Shaping a nanobody against a phage virion protein

A tryptophan sits in one helix of our target, a virion structural protein from an unclassified Caudoviricetes phage. Around it, helices and loops offer a mixture of nonpolar and charged side chains. What should a nanobody put against them?

The target sequence: MAITIPYTRLASFKNLDKNLRWGQAFHSHMELHKITNPEDKEWCDKLWNADDRTAADLLASVVDYNN

The starting nanobody: QVQLQESGGGLVQAGGSLRLSCAASGTSSDYYIWGWYRQAPGKQREWVAGIASNDRTQYADFVKGRFTISRDNAKNTVFLQMNSLKPEDTAVYYCNRLDIFDENDHLPWGKGTQVTVSS

Here is the predicted structure of the unmutated complex.
């Protein structure tokens, strides 16, 4: 199953923990650590390690605009 | 605060074409997602198409193949080319823009632009 990110969850998210990169904060917010299948976990790990440019590209590939 | 202005709507015969535009002001983010949405009377607003700052595009199933979303970064503008229009495409069309990393989470809606497709 391919990971998708609801648009409304993305649009309402604020990074309140300035010790984290945005990708790490969003990863924690969405509880992506709970995803265990290998393909989706790889995407989640990439988000955790991403700078802003990479995080934006990763998100653009998986946003569910219909929520 | 981001401000959005839609334009390009009008009355068109079925099978015709229109090109919608939406300009944003008040933002300079490099990382964003544009969306086109529509709302017919008595219906909920529904997503039509999206384009991200990396040019990745997506379309709702009902409009795939007939509409093309595009952008002009220099003008902070998104477009929707609408071909092969059908009466069921009649709606007010809205754009919005999400600046992905902006901590202001207000997603402003413009007034929209009316598209009316006659049979």
């Amino acid at each position: 199953m391919a990971i998708t990110i609801p648009y409304t969850r993305l649009a309402s998210f604020k990074n309140l923990d300035k010790n984290l990169r945005w990708g790490q904060a969003f990863h924690s917010h969405m509880e992506l650590h709970k995803i265990t299948n290998p393909e989706d976990k790889e995407w989640c790990d990439k988000l955790w390690n991403a700078d802003d440019r990479t995080a934006a590209d990763l998100l653009a590939s998986v946003v569910d605009y219909n929520n | 605060q981001v401000q959005l202005q839609e334009s390009g709507g009008g009355l068109v015969q079925a099978g015709g074409s229109l090109r919608l535009s939406c300009a944003a002001s008040g933002t300079s983010s490099d990382y964003y997602i544009w969306g086109w949405y529509r709302q017919a009377p008595g219906k909920q607003r529904e997503w039509v198409a999206g384009i991200a700052s990396n040019d990745r595009t997506q379309y709702a199933d009902f409009v795939k193949g007939r509409f093309t979303i595009s952008r002009d970064n220099a003008k902070n503008t998104v477009f929707l080319q609408m071909n092969s229009l059908k009466p069921e495409d009649t709606a007010v069309y809205y754009c919005n823009r999400l600046d992905i990393f902006d901590e202001n989470d207000h997603l402003p809606w413009g007034k929209g632009t009316q598209v009316t497709v006659s049979s």

Every structure and outcome here is an in silico prediction, and none is a measurement. Numbering runs sequentially along each chain, without an antibody scheme. Each step mutates the nanobody and is compared with the parent sequence, the best design so far.

We begin in CDR1, where Y31 rests against target R53 and A56. What is your verdict on Y31E: a help, a hindrance, or neither?

Prediction: a large hindrance. The complex can no longer be modelled reliably. Glutamate might seem a partner for arginine, but it probably cannot replace the ring's broad surface.

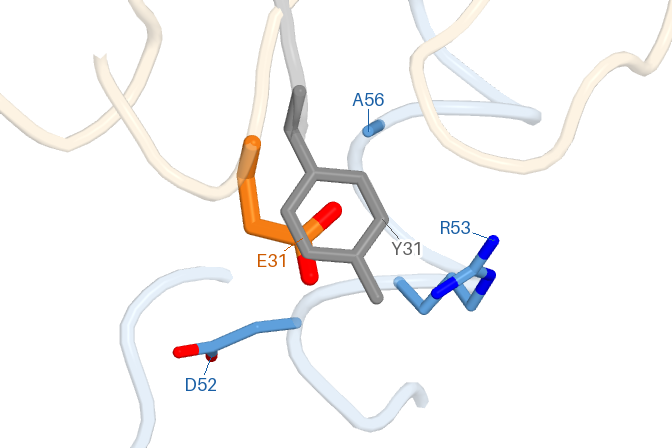
Y31E beside target D52, R53 and A56, with the old side chain gray, the new one orange and the target's residues blue. The close-ups each come from a single predicted structure, whose polar contacts are dashed; the description keeps to bonds found in a majority of the models.

N54 in CDR2 hydrogen-bonds to target D57, and L98 in CDR3 lies against target Y7, L10 and A11. If we make N54R and L98Y, do we lose affinity?

Prediction: yes, affinity falls sharply. No dependable arrangement emerges. Both replacements are bulkier and may crowd the interface, but we cannot apportion the blame.

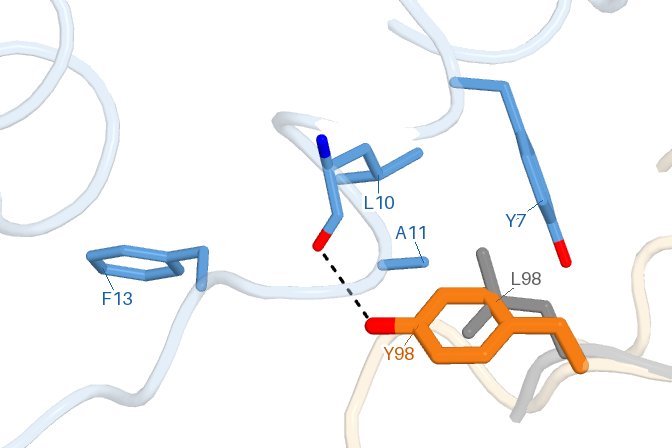
L98Y beside target Y7, L10, A11 and F13.

Return to Y31, over target R53 and A56. Is Y31S favourable or unfavourable for binding?

Prediction: unfavourable. The binding geometry is again uncertain. Serine adds no charge, so losing the ring itself seems costly.

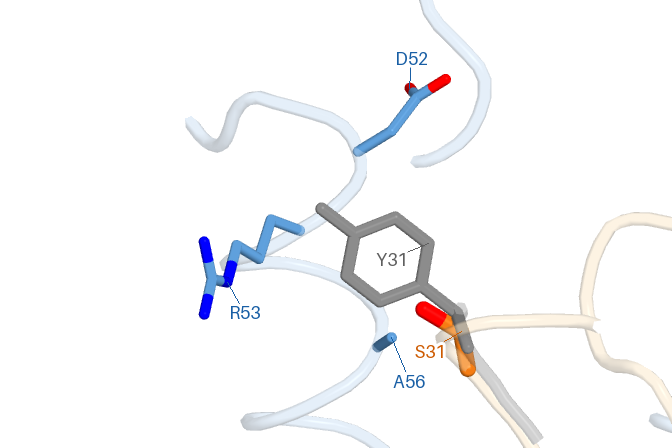
Y31S beside target D52, R53 and A56.

D105 in CDR3 leans on target K14. Does the D105N variant outperform the parent sequence?

Prediction: no, they perform alike. The asparagine only grazes target A11, suggesting that the lysine contact contributes little here. We keep the parent.

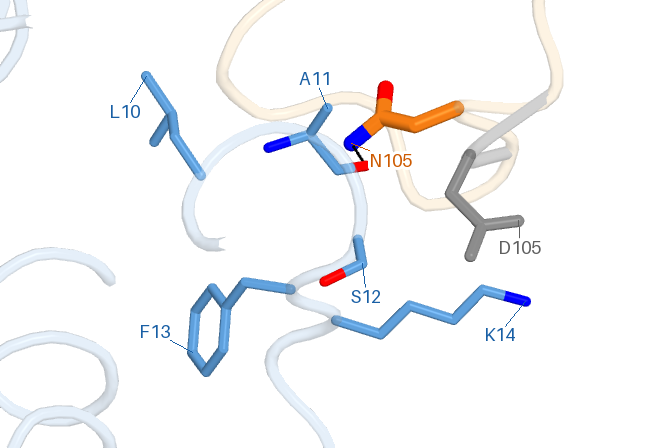
D105N beside target A11 and K14.

In CDR3, I100 touches target W22 and A56, while F101 touches both of those plus D52 and A55. Do I100D and F101Y together help, hinder, or neither?

Prediction: they hinder severely. The nanobody finds no convincing placement. Burying aspartate against a tryptophan is a plausible cause, though the tyrosine may contribute.

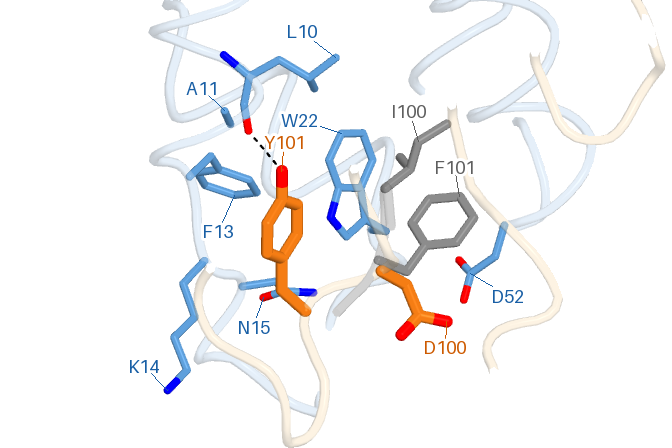
I100D and F101Y near target L10, W22 and D52.

E103 in CDR3 forms a salt bridge with target K18. If we make E103Q, do we lose affinity?

Prediction: no, affinity is kept. Glutamine just brushes target K14 and N15. Nanobody I33 gains target Y7 and V63, W47 gains target N66, and L107 leaves target A11. The salt bridge looks dispensable, but the parent stays.

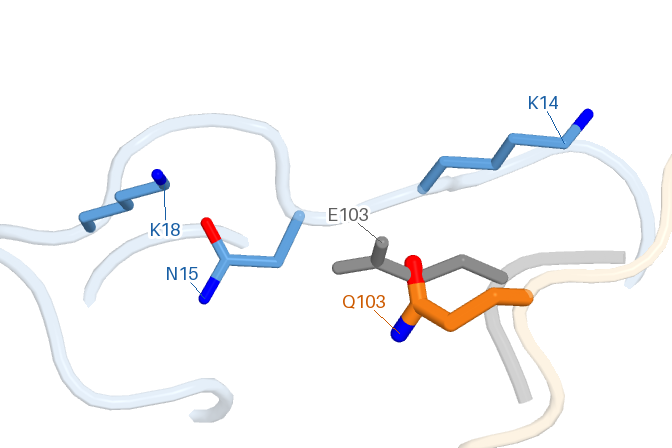
E103Q beside target K14, N15 and K18.

Consider L98 again, against target Y7, L10 and A11. Is L98F favourable or unfavourable?

Prediction: strongly unfavourable. No trustworthy complex results. Phenylalanine is hydrophobic too, so the likely trouble is a rigid ring in a space suited to leucine.

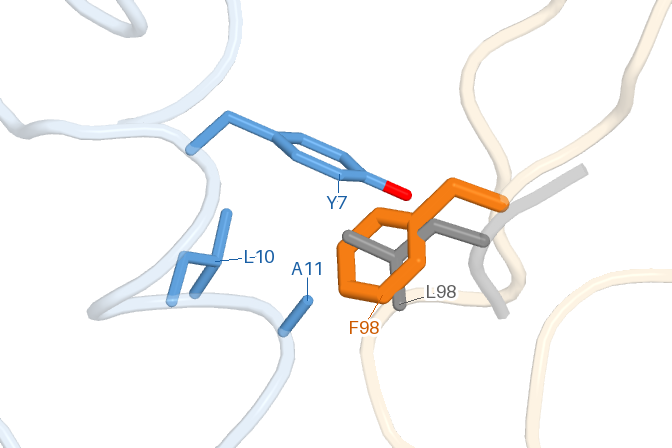
L98F beside target Y7, L10 and A11.

Q58 in CDR2 hydrogen-bonds to the backbone of target A60 and touches target Y65, while E103 pairs with target K18. Does a variant with Q58K and E103N outperform the parent?

Prediction: yes, it outperforms. K58 keeps target Y65 and bonds to the backbone of S61 and V63. N103 bonds to the backbone of target L10, A11 and F13, and framework W47 gains target N66. Better backbone pairing may explain the gain, though neither mutation is isolated. Both enter the parent sequence.

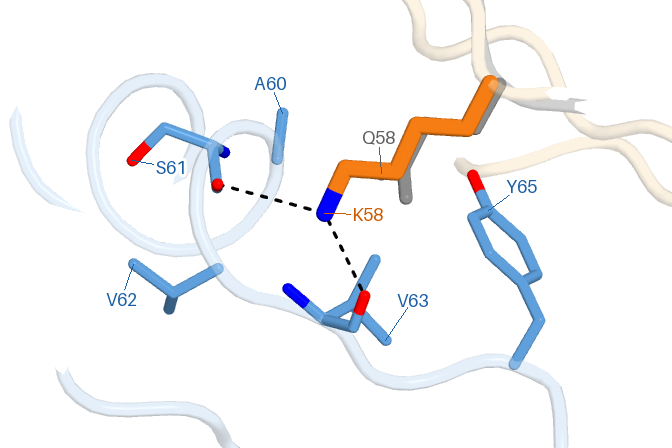
Q58K beside target A60, S61, V63 and Y65.

Y31 now touches target D52, R53 and A56, and N104 in CDR3 skims target A11 and K14. What is your verdict on Y31W with N104D?

Prediction: a hindrance. W31 keeps target R53 and A56 but loses D52, D104 hardly reaches target A11, and the parent's salt bridge from D105 to target K14 disappears. Either the larger ring or the extra negative charge could be responsible.

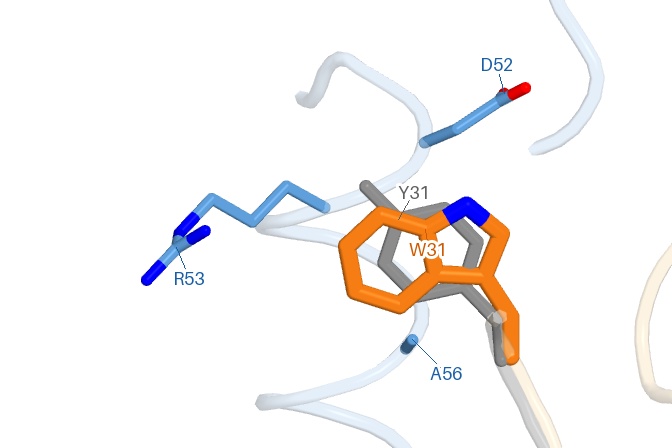
Y31W beside target D52, R53 and A56.

L98 meets target Y7, L10 and A11, and N103 bonds to the nearby target backbone. If we make L98M and N103G, do we lose affinity?

Prediction: no, affinity holds. Flexible methionine keeps leucine's partners. Glycine gives up the backbone bonds and D105 loses its salt bridge, but N104 now bonds to the backbone of target A11, perhaps compensating. The parent is unchanged.

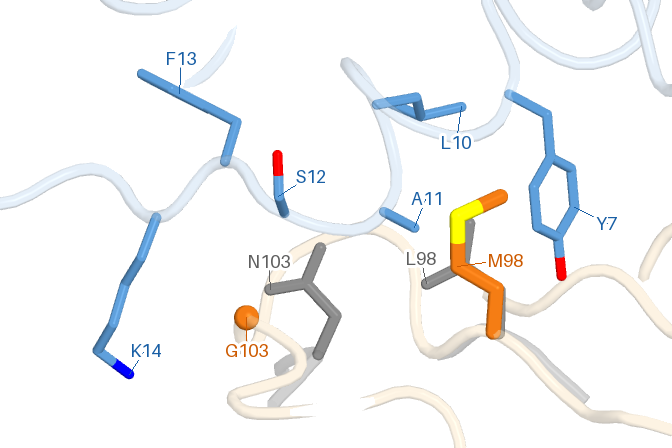
L98M and N103G beside target Y7, L10, A11 and F13.

I33 in CDR1 sits against target Y65. Is I33L favourable or unfavourable?

Prediction: favourable. Leucine reaches target Y7 and V63, and framework Y37 gains a hydrogen bond to the backbone of target Y65. Branching farther from the main chain probably fits this nonpolar patch better. We carry I33L forward.

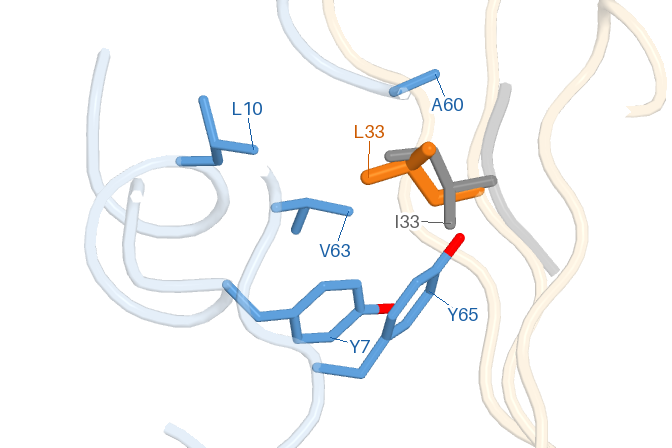
I33L beside target Y7, V63 and Y65.

R56 in the nanobody's CDR2 lies along target A60 and S61, and N104 scarcely meets target A11. Does a variant with R56V and N104R outperform the parent?

Prediction: yes, it does. Nanobody V56 and A52 both contact target A60, R104 bonds to the backbone of target A11, and N103 to that of target N15. A snugger nonpolar fit, the new bonds, or both may be at work. The pair joins the parent sequence.

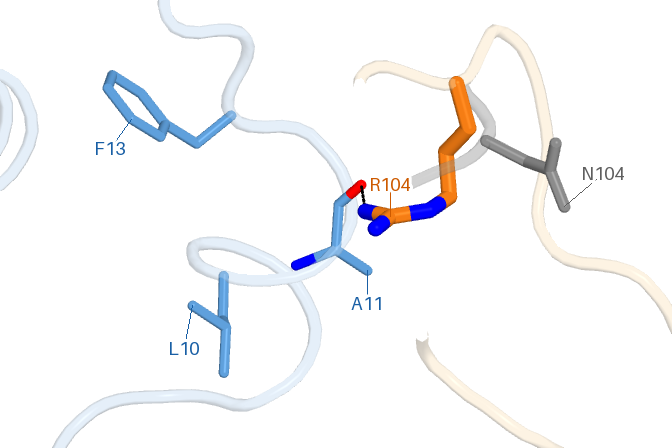
N104R beside target L10, A11 and F13.

L33 now touches target Y7, V63 and Y65, and F101 covers target W22, D52, A55 and A56. Are L33V and F101Y a help, a hindrance, or neither?

Prediction: a hindrance. Valine loses target V63. Tyrosine bonds to the backbone of target D52 and A56 but loses A55, while nanobody R104 and L107 lose their holds around target A11. The new bonds apparently cannot offset these losses, which we cannot assign to either mutation.

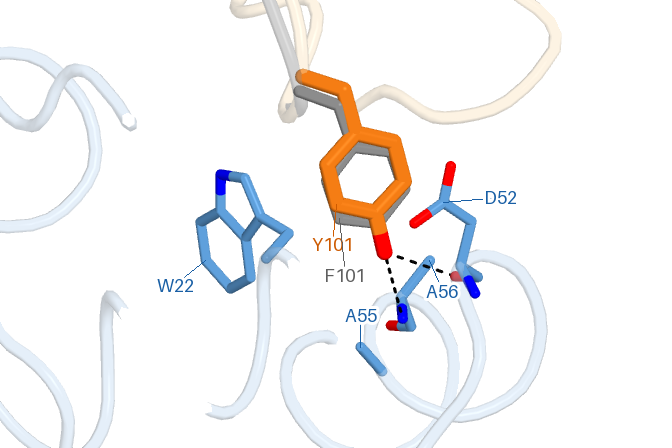
F101Y beside target W22, D52, A55 and A56.

Stay with F101, against target W22, D52, A55 and A56. If we make F101W, do we lose affinity?

Prediction: yes, a great deal. Tryptophan touches the same residues, so the contacts do not explain the drop. Its larger ring may fit with strain.

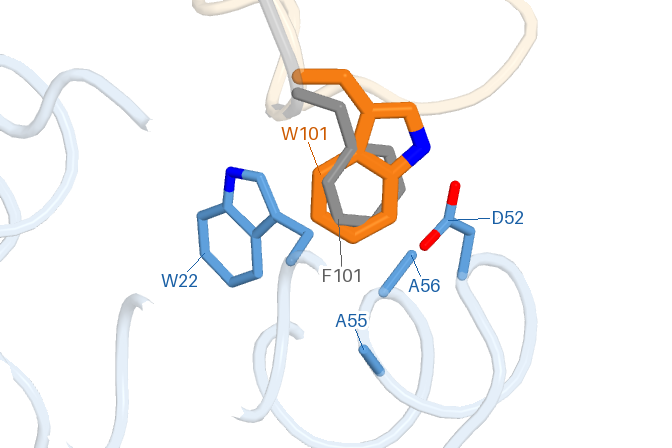
F101W beside target W22, D52, A55 and A56.

I51 in CDR2 makes only glancing contact with target Y65. Is I51P favourable or unfavourable?

Prediction: strongly unfavourable. Proline touches target A60 and Y65, and nanobody Y31 bonds to target R53. However, L33 trades target Y7 and V63 for A60, and Y37 loses its backbone bond. Proline may distort the strand leading into CDR2.

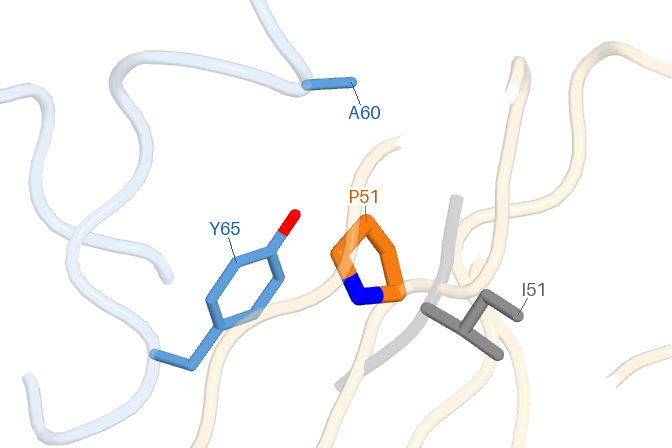
I51P beside target A60 and Y65.

L98 still rests on target Y7, L10 and A11. Does the L98T variant outperform the parent?

Prediction: no, it underperforms. Threonine hydrogen-bonds to target Y7 but loses L10, and nanobody L33, R104 and L107 each lose contact somewhere. This small polar residue probably underfills the space.

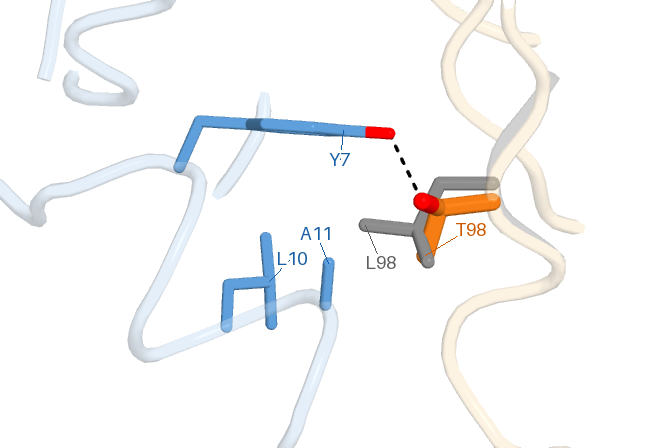
L98T beside target Y7, L10 and A11.

L107 in CDR3 lies against target Y7 and A11. What is your verdict on L107M?

Prediction: neither a help nor a hindrance. Methionine keeps both partners, so a similar nonpolar chain seems sufficient. Leucine stays.

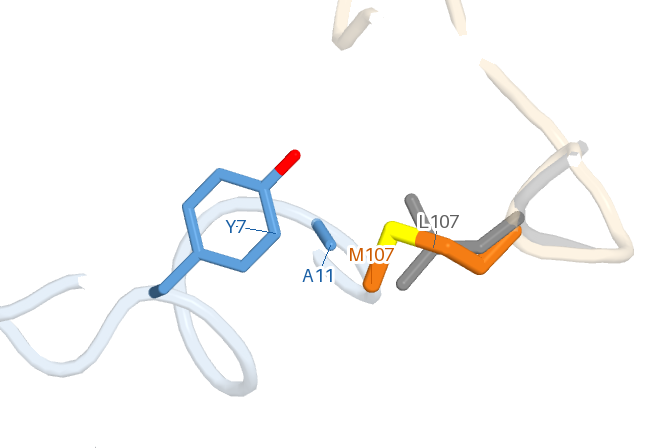
L107M beside target Y7 and A11.

F101 spans target W22, D52, A55 and A56. If we make F101I, do we lose affinity?

Prediction: yes, affinity falls. Isoleucine keeps target W22 and D52 but misses both alanines, and nanobody Y37 and R104 lose their backbone bonds. A phenyl ring seems the right size to span this surface.

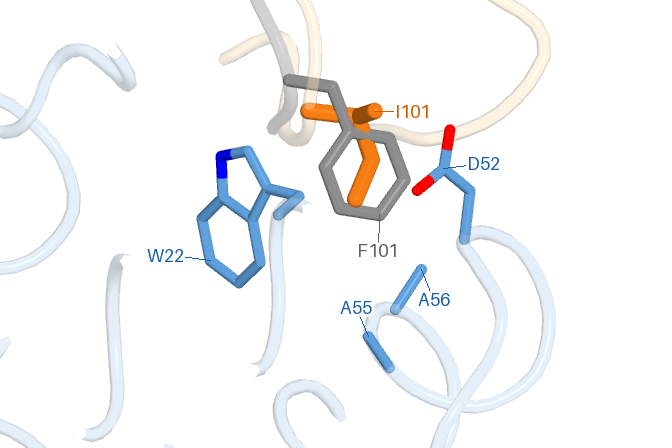
F101I beside target W22, D52, A55 and A56.

The best design overall carries I33L, R56V, Q58K, E103N and N104R. Its interface is modelled with confidence, and it is predicted to bind far better than the start.

Its sequence: QVQLQESGGGLVQAGGSLRLSCAASGTSSDYYLWGWYRQAPGKQREWVAGIASNDVTKYADFVKGRFTISRDNAKNTVFLQMNSLKPEDTAVYYCNRLDIFDNRDHLPWGKGTQVTVSS

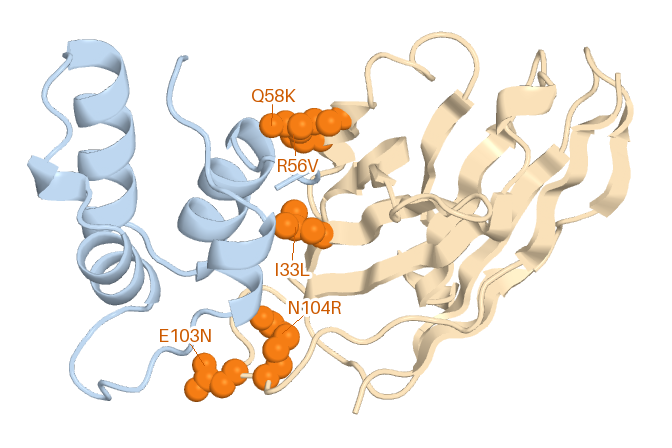
The whole final complex, with the target pale blue, the nanobody pale orange and the side chains that differ from the start as orange spheres.

So what does this target want? The predictions favor closely fitted nonpolar side chains: phenylalanine at nanobody position 101, beside I100, against target W22; leucine, or perhaps methionine, at 98 against target Y7, L10 and A11; and leucine at 33 against target Y7, V63 and Y65. They also favor tyrosine at 31 over target R53 and A56, and accept leucine or methionine at 107.

Around that core, the favored design bonds to the target's backbone through K58, N103 and R104 and sets V56 against target A60, although these mutations arrive in pairs and share the credit. The starting negative charges at nanobody 103 and 105 each look dispensable.

The predictions argue against removing the ring at nanobody position 31, putting a ring or a small polar residue at 98, exchanging the phenyl ring at 101 for something larger or smaller, and placing proline at 51. Charge at 100 is suspect too. Here, an added hydrogen bond seldom appears to repay the loss of a good nonpolar fit.